The target is a TrkA-C domain-containing protein from Thermoanaerobacterium, possibly just one domain of it. Its site combines hydrophobic side chains on strands with neighbouring loops that offer backbone hydrogen bonds and charge.

Target sequence: MANVDESDDVAKILFEMPVAVGSFVDGKKLKDIEWPHSCLVVGIKRGGKEIIPKGNTKILAGDYIVLLGNEKDVVDIKNNIRKMTEI

The starting design is a 72-residue helical minibinder: SSSSSSEELIEIKGDYSAKLIKKLKGKIDDDDLEESIEYIASQLKRIAKEAKKKGVDLQDLVIKVLDELANL

Predicted complex (target, then binder):
């Protein structure tokens, strides 16, 4: 959402990634997944409720993984995460 | 001092941990609070290596994380 040039303070943005049934991360613990190093999992939305993440939290199909990352990296982050949350 | 420097490792167990615990106390079990703080800290450790290379401000990132968790 932020549209600021990346010269000084790179905007940090929040985004969500849906988890598909049968995807690689479906049923896996957060700590067992290699997240891109420029992002951070800050929450999981499940059934309209928000779950505070811990390493042993299991991802389930239908979840939205809430991530925080630098705007300049978000396209790469989403592409990498999509490979794990789809299919 | 290169890798184990505490300057780039956010003091999550300090002021931010207490604030997060206070705001999340009614939302998750006490047992889960400690694990959540550990997971956030481990993620920040992983990011710290890249932050040194790119100038990402870890303090701002920690504040943003706490704000998002508290507002969920």
């Amino acid at each position: 959402m932020a549209n600021v040039d990346e010269s000084d303070d790179v905007a940090k943005i929040l985004f969500e990634m849906p988890v598909a049934v049968g995807s690689f991360v479906d049923g896996k613990k957060l700590k067992d997944i290699e997240w891109p190093h420029s992002c951070l999992v800050v929450g999981i939305k499940r059934g309209g409720k928000e779950i505070i993440p811990k390493g042993n939290t299991k991802i389930l199909a239908g979840d939205y993984i809430v991530l925080l990352g630098n705007e300049k990296d978000v396209v790469d982050i989403k592409n990498n995460i999509r490979k794990m949350t789809e299919i | 001092s290169s890798s184990s420097s505490s300057e780039e490792l956010i003091e999550i167990k300090g002021d931010y941990s207490a604030k997060l615990i206070k705001k999340l106390k009614g939302k998750i079990d006490d047992d889960d609070l400690e694990e959540s703080i550990e997971y956030i800290a481990s993620q920040l450790k992983r990011i710290a290596k890249e932050a040194k290379k790119k100038g990402v401000d870890l303090q701002d990132l920690v504040i943003k994380v706490l704000d998002e968790l508290a507002n969920l």

At the start, the binder's second helix reaches from target Lys54 to Leu40, while its third helix meets target Leu14, Ile52 and Leu68. All structures and effects on binding here are a computer model's presumably reasonable guesses, not measurements. Each trial is made from, and compared with, the best design so far, called the reference. Replacements are always in the binder.

Ser36Leu replaces a serine that hydrogen-bonds to the backbone of target Pro53, and Lys64Met a lysine resting on target Leu68. Is the result a better binder, a worse one, or equivalent? A worse binder, by prediction, and both are discarded. The variant cannot be placed reliably on the target. Leucine lacks serine's hydroxyl and needs more room, which may be the trouble, though either replacement could be responsible.

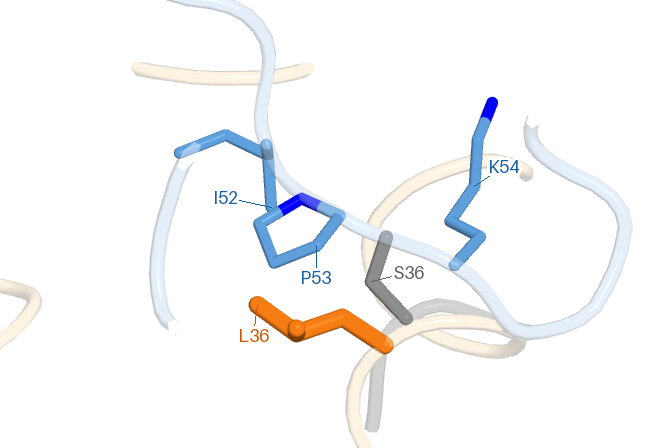
Ser36Leu beside target Ile52, Pro53 and Lys54, with the old side chain gray, the new one orange and target residues blue. Throughout, dashed lines are the polar contacts of just the one model drawn; the text goes by what most predictions agree on, which may be fewer bonds.

Leu69Ile reshapes a third-helix side chain that lies against target Ile52. Does predicted binding drop? No, it climbs, and this variant becomes the reference. The binder shifts, and its Ile69 touches target Val42 as well as Ile52. Isoleucine branches closer to the backbone, a shape that probably suits this hydrophobic patch in the present orientation.

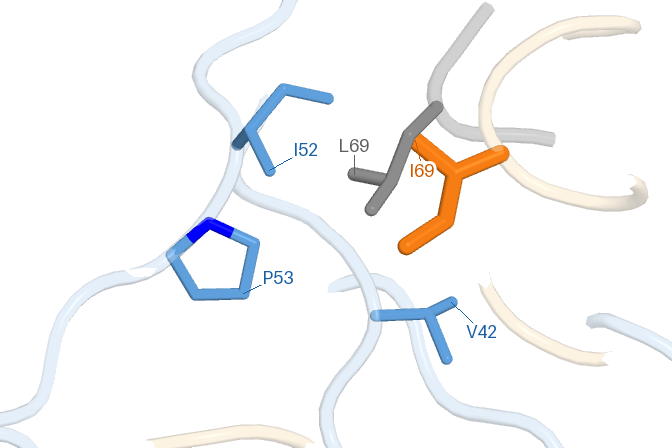
Leu69Ile with target Val42, Ile52 and Pro53.

Asp32Gln neutralises an aspartate salt-bridged to target Lys54, while Ile69Leu restores leucine opposite target Val42 and Ile52. Does the pair favour binding or disfavour it? The model disfavours it, and the reference stands. Both new side chains only graze their partners, although the shifted binder gains contacts with target Lys12, Leu14 and Leu68. The lost salt bridge and looser packing may each contribute.

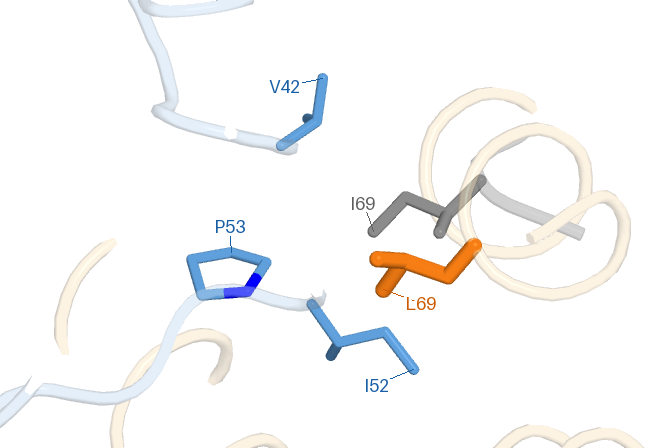
Ile69Leu with target Val42, Ile52 and Pro53.

Asp32Leu changes that same aspartate. With it comes Tyr39His, at a tyrosine that lies among target Leu30, Lys31, Pro53, Lys54 and Gly55 and hydrogen-bonds to Trp35. Better binder, worse binder, or equivalent? A far worse binder is predicted, so neither is kept. No dependable bound arrangement emerges. Leucine cannot form a salt bridge, and histidine's smaller ring may fall short of target Trp35, but their effects cannot be separated.

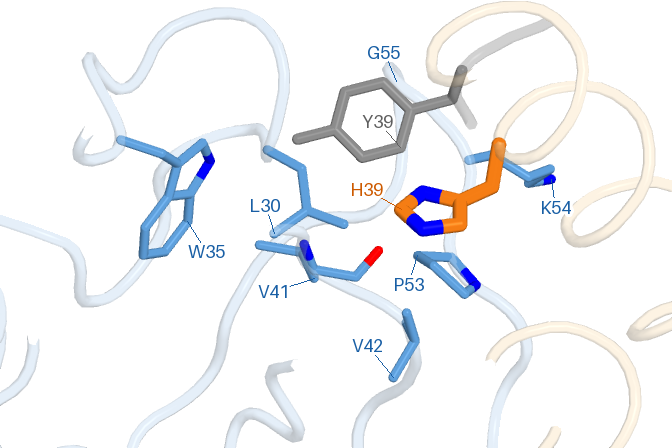
Tyr39His laid onto the earlier design's pose, near target Leu30, Trp35, Pro53 and Lys54.

Gln43Phe replaces a glutamine that touches target Leu40 and Val41 and hydrogen-bonds to the latter's backbone. Val65Met lengthens a residue that just brushes target Leu40 and Val42. Does computed binding drop? Yes, sharply, and the reference is unchanged. The binder's placement becomes uncertain. Phenylalanine cannot supply glutamine's hydrogen bond, and both larger side chains might crowd the target's strand.

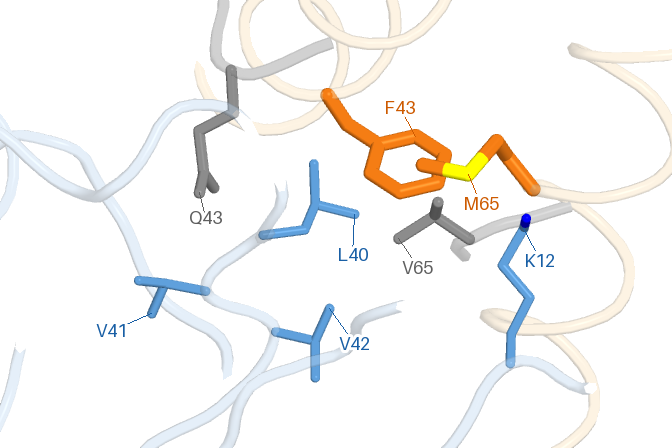
Gln43Phe and Val65Met laid onto the earlier design's pose, with target Lys12, Leu40, Val41 and Val42.

Val56Glu puts an acid at a loop position with no lasting target contact. Does it favour binding or disfavour it? It favours predicted binding and is carried forward. Binder Glu56 leans on target Val10 and forms a salt bridge with Lys12, while binder Lys64 and Glu68 pick up target Lys12 and Leu68, respectively. The longer, negative side chain probably helps by reaching a charge that valine cannot use.

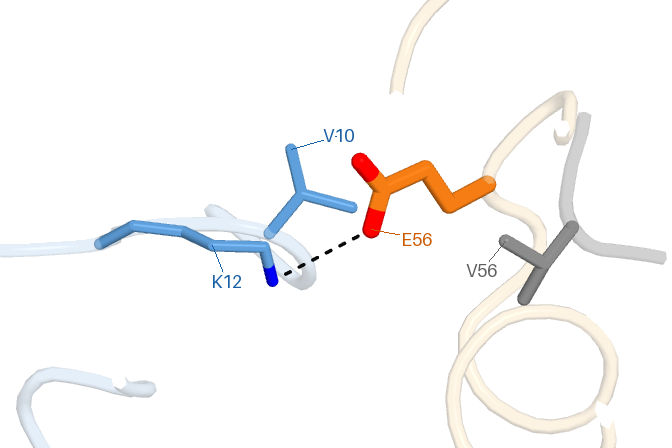
Val56Glu with target Val10 and Lys12, the old binder laid onto the new pose.

Ser2Asn and Asp15Asn alter first-helix residues that have no regular partner on the target. Is this binder better, worse, or equivalent? About equivalent in the model, so the reference stays. Neither asparagine engages the target, which likely explains why these polar exchanges matter little.

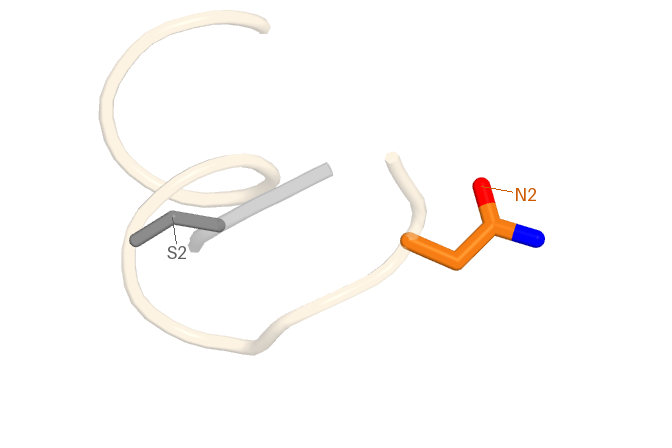
Ser2Asn, the old binder laid onto the new pose, with no target residue near enough to draw.

Glu35Gln removes a charge paired with target Lys54, and Arg46Met replaces an arginine that hydrogen-bonds to the backbone of target Pro36 and Cys39. Is binding expected to drop? Yes, by a large margin, and both are set aside. Binder Gln35 still touches target Lys54, without the salt bridge, and binder Met46 rests on target His37, without the hydrogen bonds. New packing here and elsewhere apparently cannot make up for those polar links, though which loss matters more is unresolved.

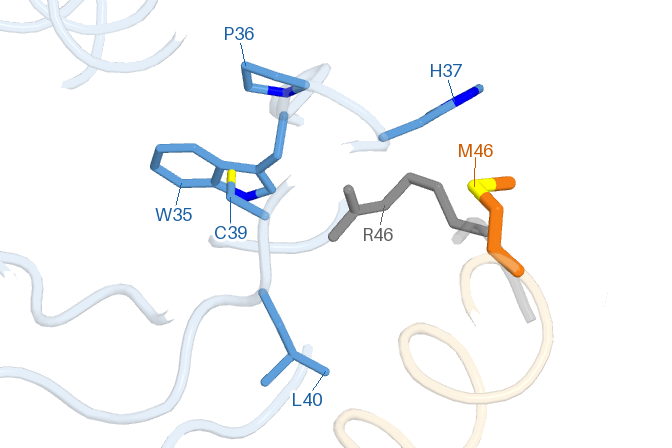
Arg46Met with target Trp35, Pro36, His37, Cys39 and Leu40.

Tyr39Lys, on its own, replaces the ring that lies over target Pro53 to Gly55 and bonds to Trp35. Does it favour binding or disfavour it? It strongly disfavours modelled binding and is dropped. No trustworthy complex is found. A flexible lysine probably cannot match the ring's broad packing surface, and its charge may be unwelcome near target Lys31 and Lys54.

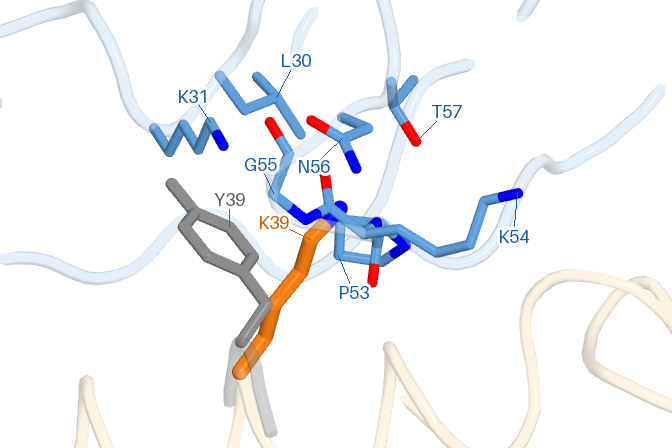
Tyr39Lys laid onto the earlier design's pose, near target Leu30, Lys31, Pro53, Lys54 and Gly55.

Lys13Ala trims a first-helix residue with no stable target contact, and Asp32Glu lengthens the acid paired with target Lys54. Better binder, worse binder, or equivalent? A better binder is predicted, and both enter the reference. The binder repositions: its Ala13 meets target Leu40, and its Leu9 gains target Leu40, Leu68 and Gly69. Binder Glu32 only skims target Lys54, and some contacts disappear, including that of binder Glu56 with target Val10. A small, nonpolar alanine may let the first helix approach the strands, but neither replacement is tested alone.

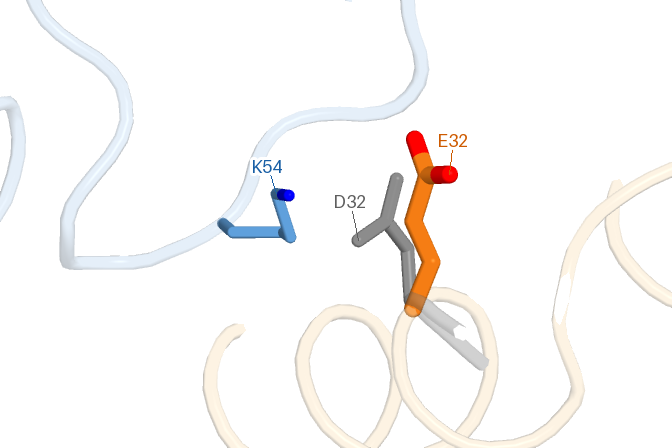
Asp32Glu with target Lys54.

Leu9Gln makes polar a side chain seated against target Ser38, Leu40, Leu68 and Gly69, while Glu35Asp shortens an acid salt-bridged to target Lys54. Does predicted binding drop? Yes, it drops, and the reference holds. Binder Gln9 hydrogen-bonds to the backbone of target Ser38 and keeps Leu40 and Leu68, but loses Gly69. Binder Asp35 touches target Lys54 without a salt bridge. Elsewhere, binder Lys23 pairs with target Glu50, but binder Ala13 leaves target Leu40 and binder Tyr39 loses its bond to target Trp35. An amide may suit this largely hydrophobic patch poorly, though the paired replacement leaves that uncertain.

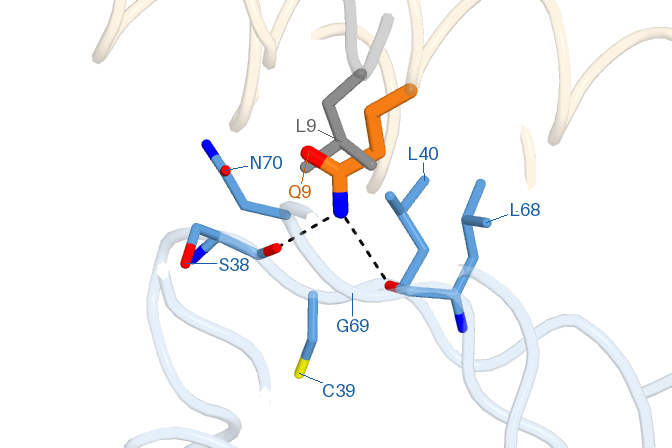
Leu9Gln near target Ser38, Leu40, Leu68 and Gly69.

Glu35Asp again shortens the partner of target Lys54, now alongside Lys53Glu, a charge reversal at a position making no consistent contact. Does this pair favour binding or disfavour it? It favours computed binding, and both are kept. Binder Asp35 again lacks the salt bridge, and Glu53 stays off the target. Binder Glu50 gains a hydrogen bond to the backbone of target Ser38, and binder Ser5 meets target Asn70, while some packing on target Leu40 and the bond to Pro36 are lost. These mixed changes do not clearly explain the gain. Since Asp35 is tolerated here, Leu9Gln looks the likelier culprit in the previous trial.

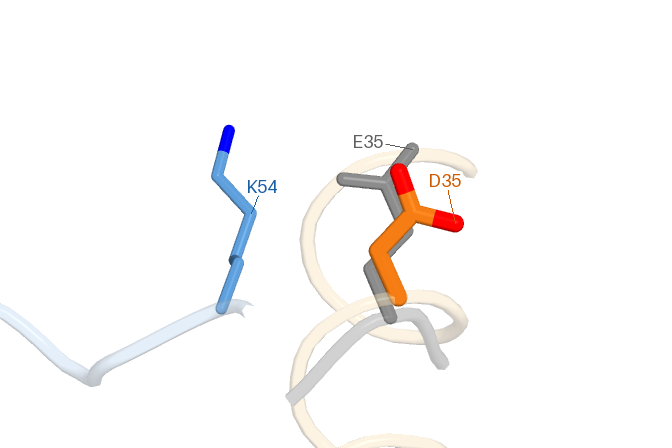
Glu35Asp with target Lys54.

Asp29Ser changes a loop residue, and Ile69Leu revisits the third helix. In the current reference, neither old side chain holds a target contact. Is the variant a better binder, a worse one, or equivalent? Better, the model predicts, and it becomes the reference. Neither new residue engages the target, but binder Glu32 settles against target Lys54 and binder Ser5 leaves target Asn70. Any benefit seems indirect, perhaps through the loop. The earlier preference for isoleucine at binder position 69 probably depended on packing that is now absent.

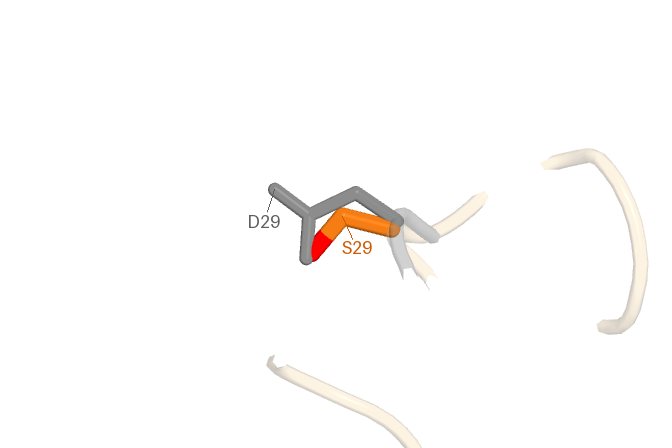
Asp29Ser, with no target residue close enough to draw.

Glu8Gln and Ala70Arg make the binder less negative at positions lacking any persistent target contact. Does modelled binding drop? No, it holds roughly steady, and neither is adopted. Binder Gln8 brushes target Asp9, binder Arg70 finds no partner, and binder Ile47 loses target Leu40. The altered charges seem too peripheral to matter much.

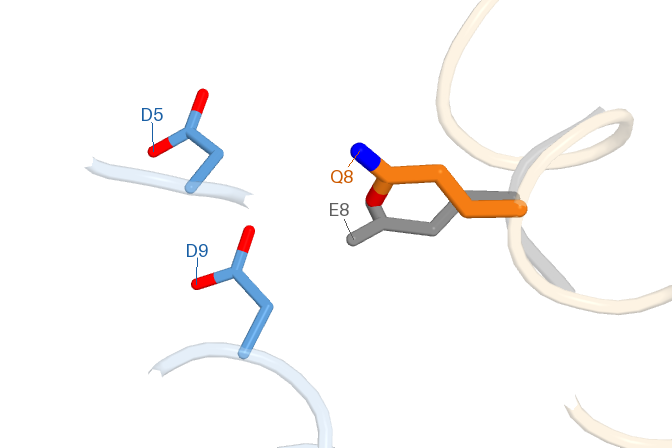
Glu8Gln with target Asp5 and Asp9.

Ala41Gly removes a second-helix methyl group that does not regularly touch the target. Does it favour binding or disfavour it? Neither, it seems from the prediction, so alanine stays. Glycine makes no contact either, and binder Ile47 again slips off target Leu40. Glycine generally destabilises helices, but no clear cost shows here.

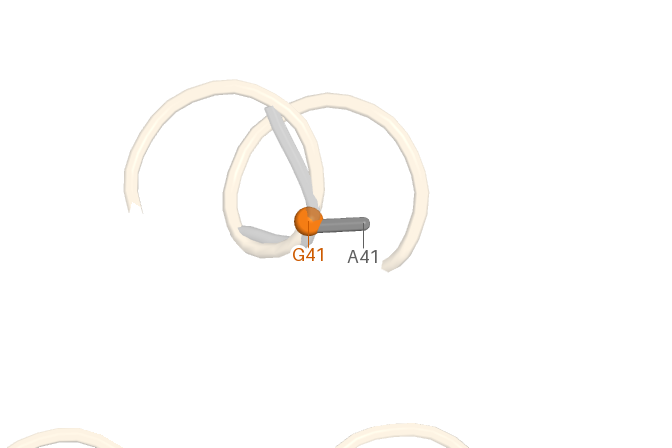
Ala41Gly, with no target residue within drawing distance.

Ser29Asp returns an acid to a loop position clear of the target, and Glu32Asp shortens a side chain now salt-bridged to target Lys54. Better binder, worse binder, or equivalent? A worse binder is expected, and the reference remains. Binder Asp32 keeps the salt bridge, so the local contacts do not explain the result. Farther away, the first helix gains contacts with target Lys12, while binder Ile12 loses target Val10 and Ile13, and binder Tyr16 loses its packing against target Glu50. That rearrangement may be the cost.

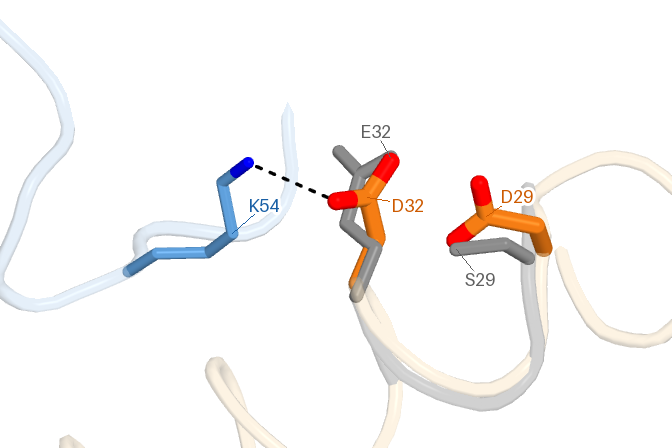
Glu32Asp and Ser29Asp with target Lys54.

Leu9Thr puts a shorter, polar side chain where leucine sits against target Ser38, Leu68 and Gly69. Does predicted binding drop? Yes, steeply, and leucine is retained. Binder Thr9 scarcely reaches target Leu40 and Leu68. Binder Ile12 loses target Val10, binder Glu32 loses its packing against target Lys54, and binder Glu50 loses its bond to target Ser38. Threonine probably leaves the patch underfilled, loosening the wider interface.

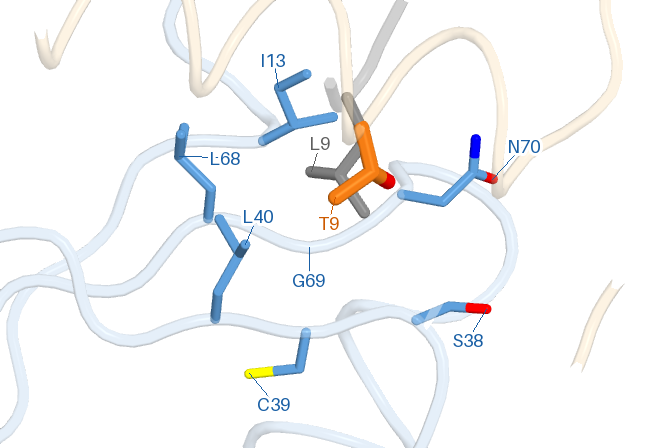
Leu9Thr near target Ser38, Leu40, Leu68 and Gly69.

The best design overall carries Lys13Ala, Asp29Ser, Asp32Glu, Glu35Asp, Lys53Glu and Val56Glu, with position 69 back at its original leucine. It is predicted to bind far better than the start, and its interface is modelled with confidence.

Final sequence: SSSSSSEELIEIAGDYSAKLIKKLKGKISDDELEDSIEYIASQLKRIAKEAKEKGEDLQDLVIKVLDELANL

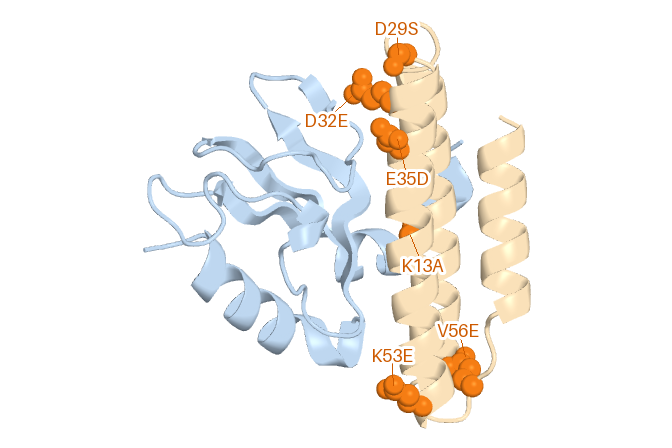
The whole final complex, with the target pale blue, the binder pale orange and side chains that differ from the start as orange spheres.

For this target, the predictions favour a binder that covers the hydrophobic strands and hydrogen-bonds to exposed backbone nearby. On the binder's first helix, that means a full-sized nonpolar Leu9 against target Leu68 and Gly69, Ile12 against target Val10 and Ile13, and a small Ala13 at target Leu40. Binder Tyr16 covers target Leu14 and Val42, while binder Leu20, Ile21 and Leu24 gather around target Ile52. Of these positions, only 9 is tested alone.

On the second helix, the predictions favour aromatic Tyr39 against the target's Pro53 to Gly55 loop. Paired replacements also point to hydrogen-bonding side chains at binder Ser36, Gln43 and Arg46, which reach the backbone of target Pro53, Val41 and Cys39, respectively. Acids at binder positions 32 and 35 appear to suit target Lys54, though Asp35 needs no salt bridge. The replacements to avoid are a polar residue at binder position 9, loss of the tyrosine at 39 and, less certainly, neutralising those acids or trading the backbone hydrogen bonds for hydrophobic bulk.